Client: The target is a RelE/ParE family toxin from a type II toxin-antitoxin system of Polaromonas sp.: MAGIKPALHSPQASVDIENTIDYYLVEAPHMVEHFVDALENAIAHIQRSPGTGSPRYAVELNIPGLQFWTLANFPFSLFYMEHDDHLWVVRLVHMSRDIPPSLQAGVV

The starting binder is a nanobody: EVQLVESGGGLVQAGESLRLSCAASGSISDYRFLGWYRQPPGKQREGVAAIVRQEWIGYAESVKGRFAISKANAKNTVYLQMNSLRPEDTAVYYCKVSLGSDSYWGQGTQVTVSS

Predicted structure:
Amino acid sequence: MAGIKPALHSPQASVDIENTIDYYLVEAPHMVEHFVDALENAIAHIQRSPGTGSPRYAVELNIPGLQFWTLANFPFSLFYMEHDDHLWVVRLVHMSRDIPPSLQAGVV
Amino acid sequence: EVQLVESGGGLVQAGESLRLSCAASGSISDYRFLGWYRQPPGKQREGVAAIVRQEWIGYAESVKGRFAISKANAKNTVYLQMNSLRPEDTAVYYCKVSLGSDSYWGQGTQVTVSS
């Protein structure tokens, strides 16, 4: 518990998050803060319990260590990897879409 | 309760720039949402730009690349730099901030862009 790792974001994950905020600003302004609350809660969870994410796509995409955690009450999954001294947030992906090959661009 | 005062609106010609300011009565470094909204004549209020959790910046697609949100924590002020203004940007612009579960709105400042 004393070793809570900081979460760092890939450039692609930062863009994913900002695009989602852009979407809600126009389509449902009241949901912007709720989305960020859900995102923050998901990040706090993976910081506290990094091994609880689903590894379902790691083998299929050939990205060892890839896990995801789905945001509460939102159709988005936060893809991440645990490194020695930080968590690496790779992408935020909408669950109704196919998991894109672009996930590999955010690794490393 | 937080009070917000918008300023910097006015009448300008298409292609010109304006900078809106939103002065807050308290520290803005603790707010989890700082944003600008606008209400065009006869239309519903829409989101324009936001700084969320002091980190994430979002823009409506119609203003991306032309508008820039920023803040000065030392002045407790949120800004909206509006460049390359178009007649479609004509609206009352509102500042919004959130602290915890509470949200606060300014009274608005009119921006009118003539062709």

Where does it sit?

Consultant: On a mostly helical face of the target, where hydrophobic Ile17, Ile21, Leu25, Val32, Val36 and Leu39 lie among acidic Glu18, Asp22, Glu33, Asp37 and Glu40. The nanobody uses all three CDRs and some framework, numbered sequentially along the chain. Structures and outcomes here are all computed, so they are informed guesses and not measurements.

Client: What does G58N/S98L/S103V do to the binder?

Consultant: It ranks lower than the start, which remains the incumbent, or best design so far. In CDR2, Asn58 adds hydrogen bonds to the target's Glu18 backbone and Asp22. In CDR3, Leu98 cannot keep serine's hydrogen bond to target Glu33, which may outweigh those additions.

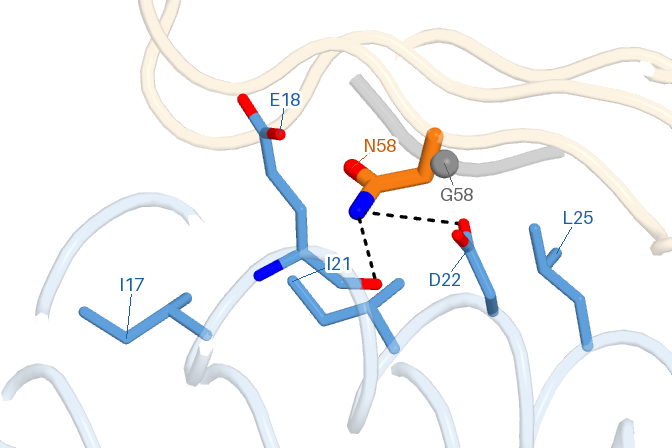
G58N near target Glu18, Ile21 and Asp22, with old side chains gray, new ones orange and the target blue. Dashes in these pictures mark polar contacts in a single prediction; only those that persist from model to model count as bonds in the text.

Client: And R32E/F33Y/S98K?

Consultant: The modelled interaction gets weaker. Lys98 forms a salt bridge with target Glu33, and Tyr33 packs as phenylalanine does, but the binder's Glu32 loses the bridge to target Asp37. An acid in CDR1 probably suits this acidic surface poorly.

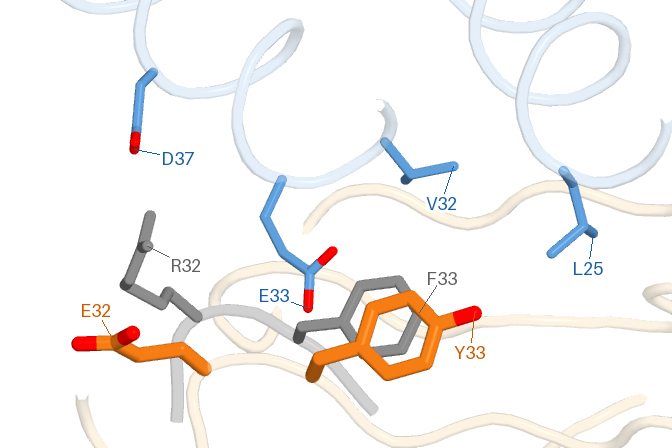
F33Y and R32E near target Val32, Glu33 and Asp37.

Client: What about V52F/W56R/S103Q?

Consultant: The ranking is about level, so the incumbent stays. Phe52 extends its packing to target Val32 and Glu33. Arg56 gives up most of tryptophan's packing but bridges to target Glu40, so gains and losses may cancel.

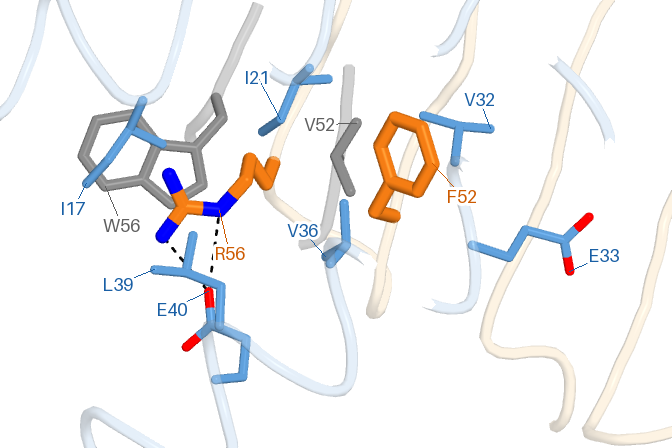
W56R and V52F near target Ile21, Val32, Val36 and Glu40.

Client: How does F33V/W56F fare?

Consultant: It is a large predicted gain and becomes the incumbent. The binder's Val33 keeps the packing on target Val32 and Glu33 and adds Val36, while Phe56 holds most of tryptophan's contacts. The backbone of binder Ile57 now hydrogen-bonds to target Glu18. Smaller side chains may let the loops settle closer, though neither substitution is tested alone.

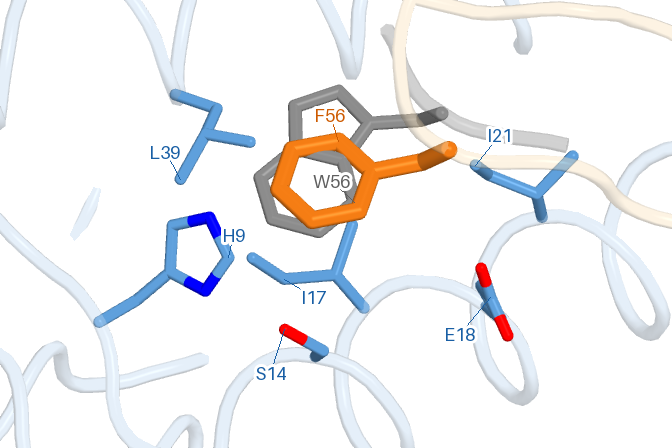
W56F near target His9, Ser14, Ile17 and Glu18.

Client: What happens with R32K/Q54M/E55G?

Consultant: This variant is expected to enhance affinity, and it is carried forward. Lys32 shifts its salt bridge from target Glu40 to Asp37 and lies along Glu33 and Val36. Met54 packs on target Leu39 and Glu40, where glutamine has no lasting contact. Gly55 touches nothing consistently, but removing an acid near target Glu18 may help.

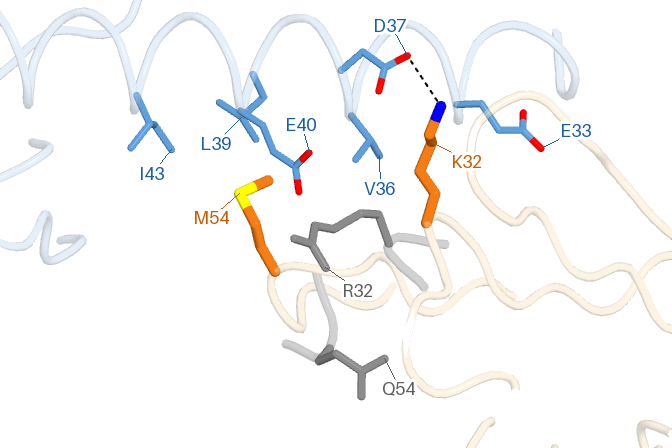
R32K and Q54M near target Val36, Asp37, Leu39 and Glu40.

Client: And V33P/I57V/S98T?

Consultant: The calculation disfavors it. Pro33 and Val57 preserve their predecessors' contacts, but Thr98 loses the hydrogen bond to target Glu33, and binder Val52 comes off target Ile21. Either loss could matter.

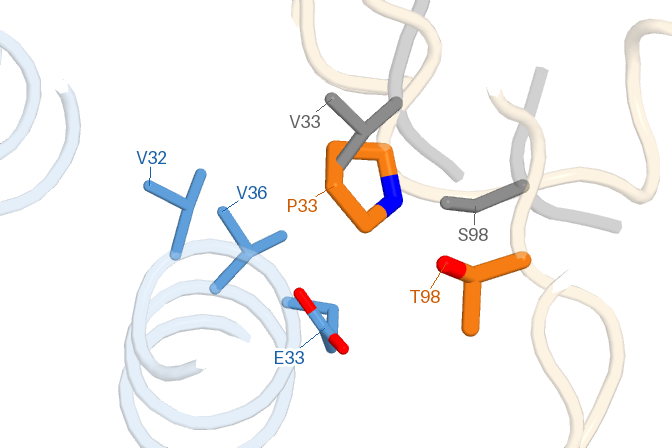
V33P and S98T near target Val32, Glu33 and Val36.

Client: What does M54I/G58L/S103R give?

Consultant: A large predicted loss, with no reliable binding pose to read contacts from. In the incumbent, Gly58 skims target Glu18, Ile21, Asp22 and Leu25, so leucine may simply not fit there.

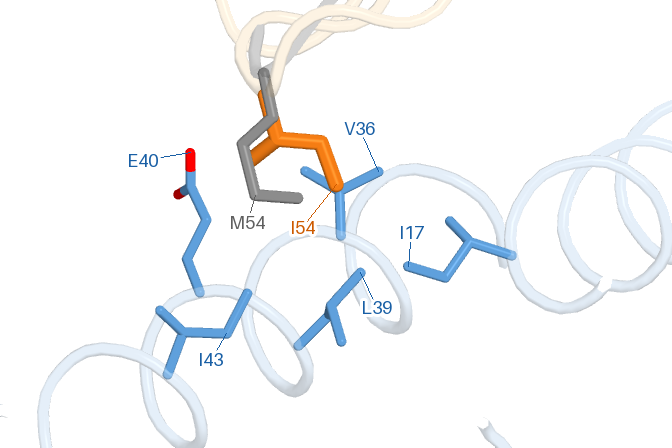
M54I near target Leu39, Glu40 and Ile43.

Client: How about G58E/Y59R/S98Q?

Consultant: It ranks far lower, and the complex cannot be placed with confidence. Glu58 would put both bulk and negative charge beside target Glu18 and Asp22, a plausible but unproven cause.

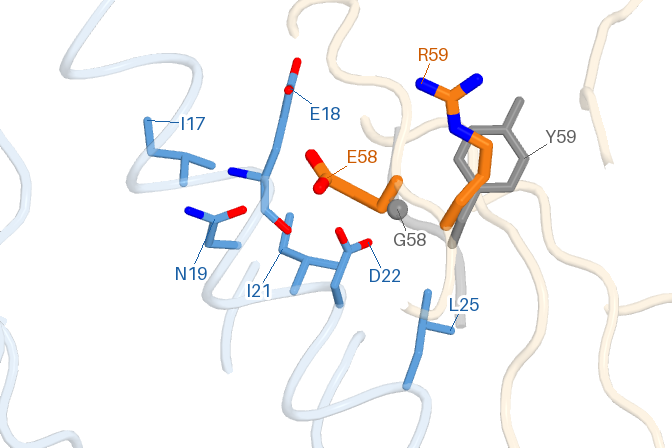
G58E and Y59R near target Glu18, Ile21 and Asp22.

Client: And V33R/G58R/Y59D?

Consultant: Affinity is expected to fall sharply, and again no dependable pose emerges. Arg58 would complement the target's acids, which hints that space matters more than charge there. The binder's Arg33 and Asp59 could also be responsible.

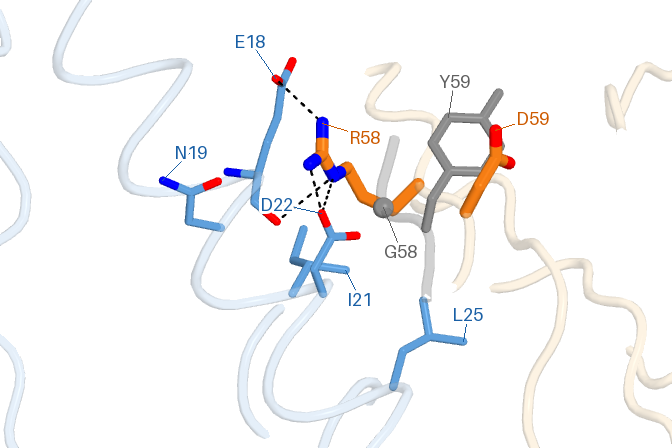
G58R and Y59D near target Glu18, Asp22 and Leu25.

Client: What about M54E/F56W?

Consultant: The modelled interaction weakens. Trp56 keeps phenylalanine's contacts and adds target Leu39, but Glu54 loses methionine's packing on Leu39 and Glu40. Trading a hydrophobic chain for an acid near Glu40 seems the likelier cost.

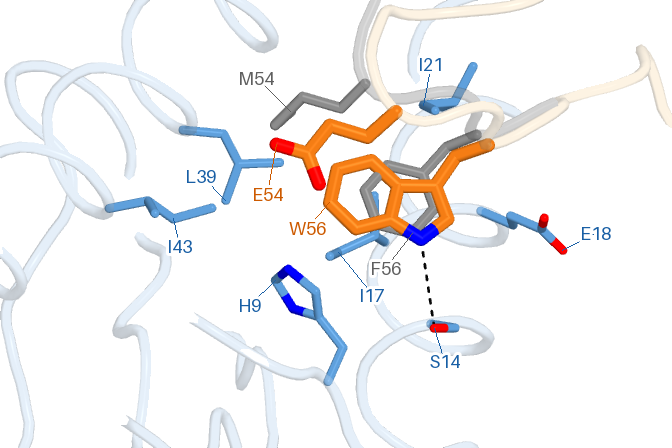
F56W and M54E near target His9, Ile17 and Leu39.

Client: How does V33I/F56L/G58H compare?

Consultant: The calculation strongly disfavors it and finds no convincing pose. Leu56 removes the ring that lies against target His9 and Ile17, and His58 may crowd the helix, but their effects cannot be separated.

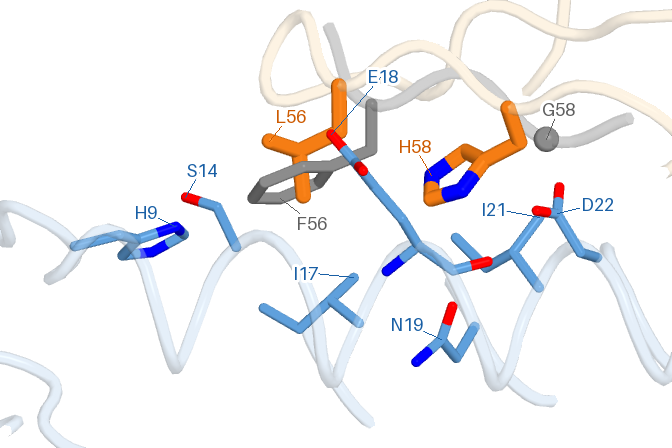
G58H and F56L near target His9, Ile17, Glu18 and Asp22.

Client: And K32Y/R53L/K96P?

Consultant: It is expected to reduce affinity greatly. The binder loses the salt bridges from Lys32 to target Asp37, Arg53 to Glu40 and Lys96 to Glu33, gaining only Tyr32's hydrogen bond and packing with Glu40. Charge pairing looks important, although proline may also distort the base of CDR3.

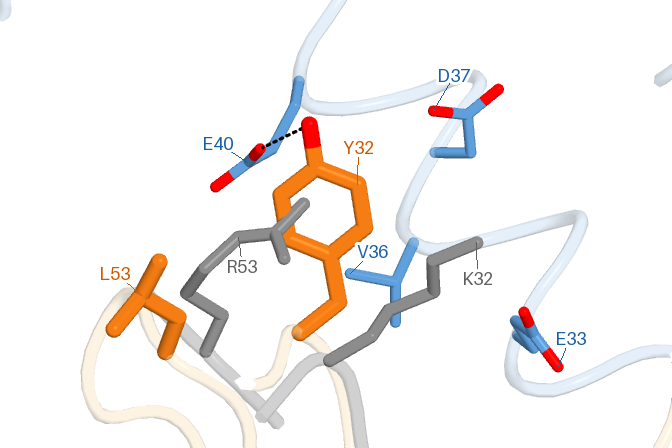
K32Y and R53L near target Glu33, Asp37 and Glu40.

Client: What does V52L/G58Y/K96N do?

Consultant: It falls far down the ranking, without a trustworthy pose. Tyr58 would demand much more room than glycine, and Asn96 lacks the charge that pairs with target Glu33. Both could contribute.

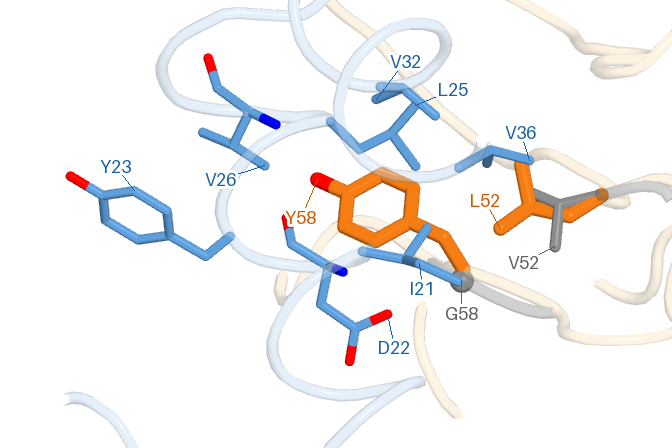
G58Y and V52L overlaid on the incumbent's pose, near target Ile21, Asp22, Leu25 and Val36.

Client: And V33F/F56W?

Consultant: Restoring both starting residues is a predicted loss. The binder's Phe33 contacts the same target residues as valine, but Lys32 stops packing on target Asp37 and Met54 leaves Leu39, which Trp56 now touches. The larger rings may displace their neighbors.

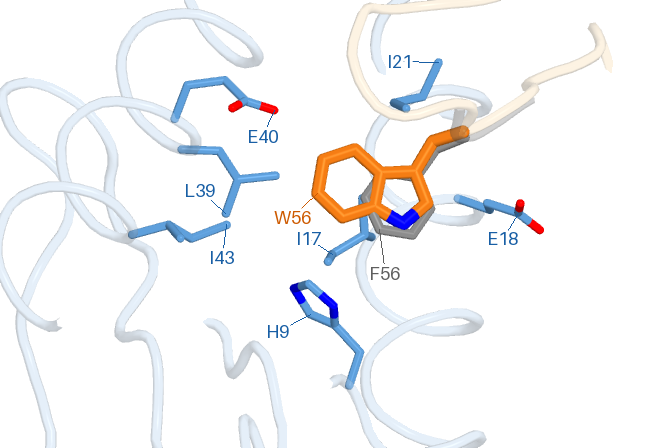
F56W near target His9, Ile17, Glu18 and Leu39.

Client: What about R53K/I57P/G58V?

Consultant: The modelled interaction gets far weaker, and the pose is uncertain. Lys53 keeps the positive charge, but Pro57 has no amide hydrogen and may disrupt the backbone's hydrogen bond to target Glu18. Val58 adds a branched side chain right beside it.

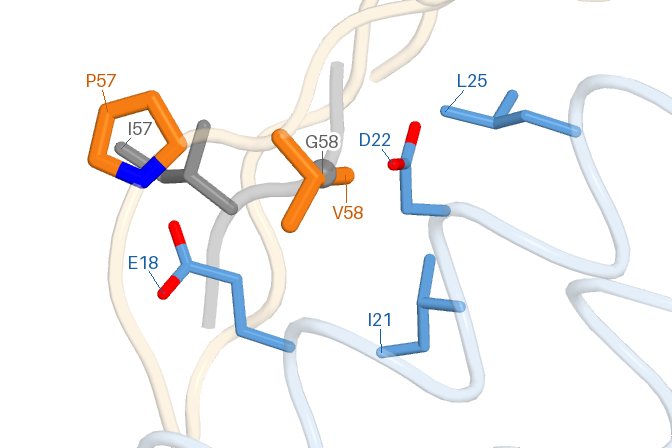
G58V and I57P near target Glu18, Ile21 and Asp22.

Client: How does G58A/Y59L/S98D come out?

Consultant: It ranks much lower. Ala58 packs on target Ile21 and Asp22, and Leu59 keeps the backbone hydrogen bond to Asp22. Asp98 replaces a hydrogen bond to target Glu33 with a like charge, so repulsion is a likely contributor.

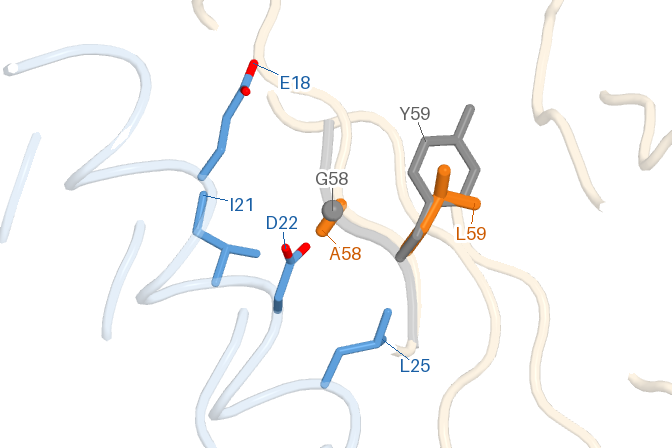
G58A and Y59L near target Ile21, Asp22 and Leu25.

Client: And Y31A/F56W/I57K?

Consultant: The calculation favors it, making it the incumbent. Trp56 adds a hydrogen bond to target Ser14 and takes over Leu39 from binder Met54. Lys57 keeps the backbone bond to target Glu18 and brings positive charge toward an acidic face, while position 31 has no stable contact either way. F56W also appears in lower-ranked variants, so its benefit, if any, depends on its partners.

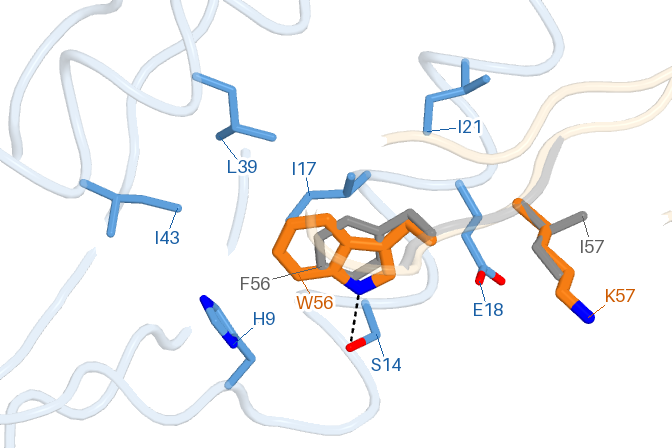
F56W and I57K near target Ser14, Ile17, Glu18 and Leu39.

Client: What happens with V33L/G58S/Y59V?

Consultant: The predicted loss is large. Ser58 hydrogen-bonds to target Asp22, but binder Lys57 loses its backbone bond to Glu18, and Leu33 comes off target Val32 and Val36. Even a small side chain at 58 may shift the loop, though Leu33 could equally explain the drop.

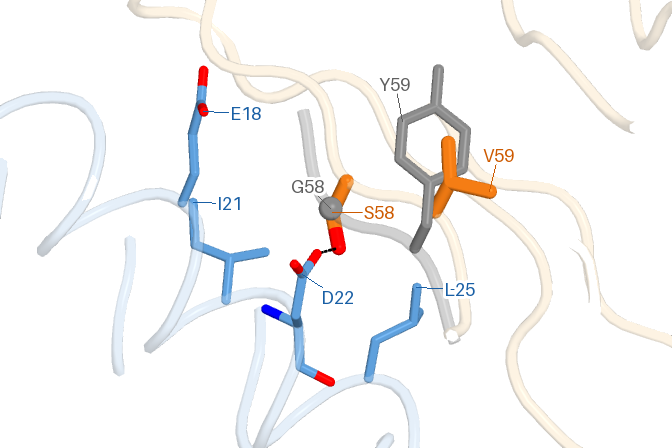
G58S and Y59V near target Glu18, Ile21 and Asp22.

Client: And K32R/W56I?

Consultant: It is expected to reduce affinity. Arg32 keeps the bridge to target Asp37 but not the packing on Glu33 and Val36. Ile56 loses target His9, Leu39 and the Ser14 hydrogen bond, suggesting that it covers this patch less well than a ring.

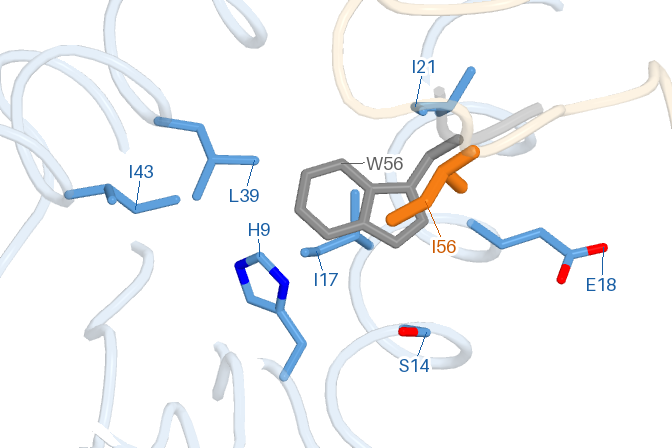
W56I near target His9, Ser14, Ile17 and Leu39.

Client: Which design ranks highest overall?

Consultant: The one carrying Y31A/R32K/F33V/Q54M/E55G/I57K, with Trp56 restored. It ranks far above the start and has a confidently predicted interface: EVQLVESGGGLVQAGESLRLSCAASGSISDAKVLGWYRQPPGKQREGVAAIVRMGWKGYAESVKGRFAISKANAKNTVYLQMNSLRPEDTAVYYCKVSLGSDSYWGQGTQVTVSS

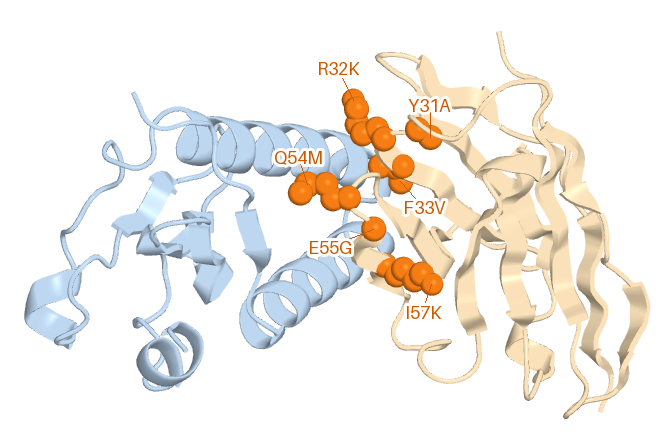
The final complex, with the target pale blue, the binder pale orange and side chains that differ from the start as orange spheres.

Client: What does this target want from a binder?

Consultant: The predictions favor a hydrophobic center with positive charges around it. The binder's compact Val33 and Val52 cover target Ile21, Val32 and Val36, Met54 reaches Glu40 and Ile43, and an aromatic ring at 56 lies against His9, Ser14 and Ile17. Binder Lys32, Arg53, Lys64 and Lys96 pair with target Asp37, Glu40, Asp22 and Glu33 respectively. Ser98 hydrogen-bonds to Glu33, and the backbone at 57 and 59 holds Glu18 and Asp22.

The calculation disfavors variants that put acids at binder positions 32, 54 or 98, strip the salt bridges or introduce proline at the interface. Every variant replacing Gly58 also ranks lower, though always with other substitutions present, so the predictions favor keeping glycine where CDR2 runs against the helix.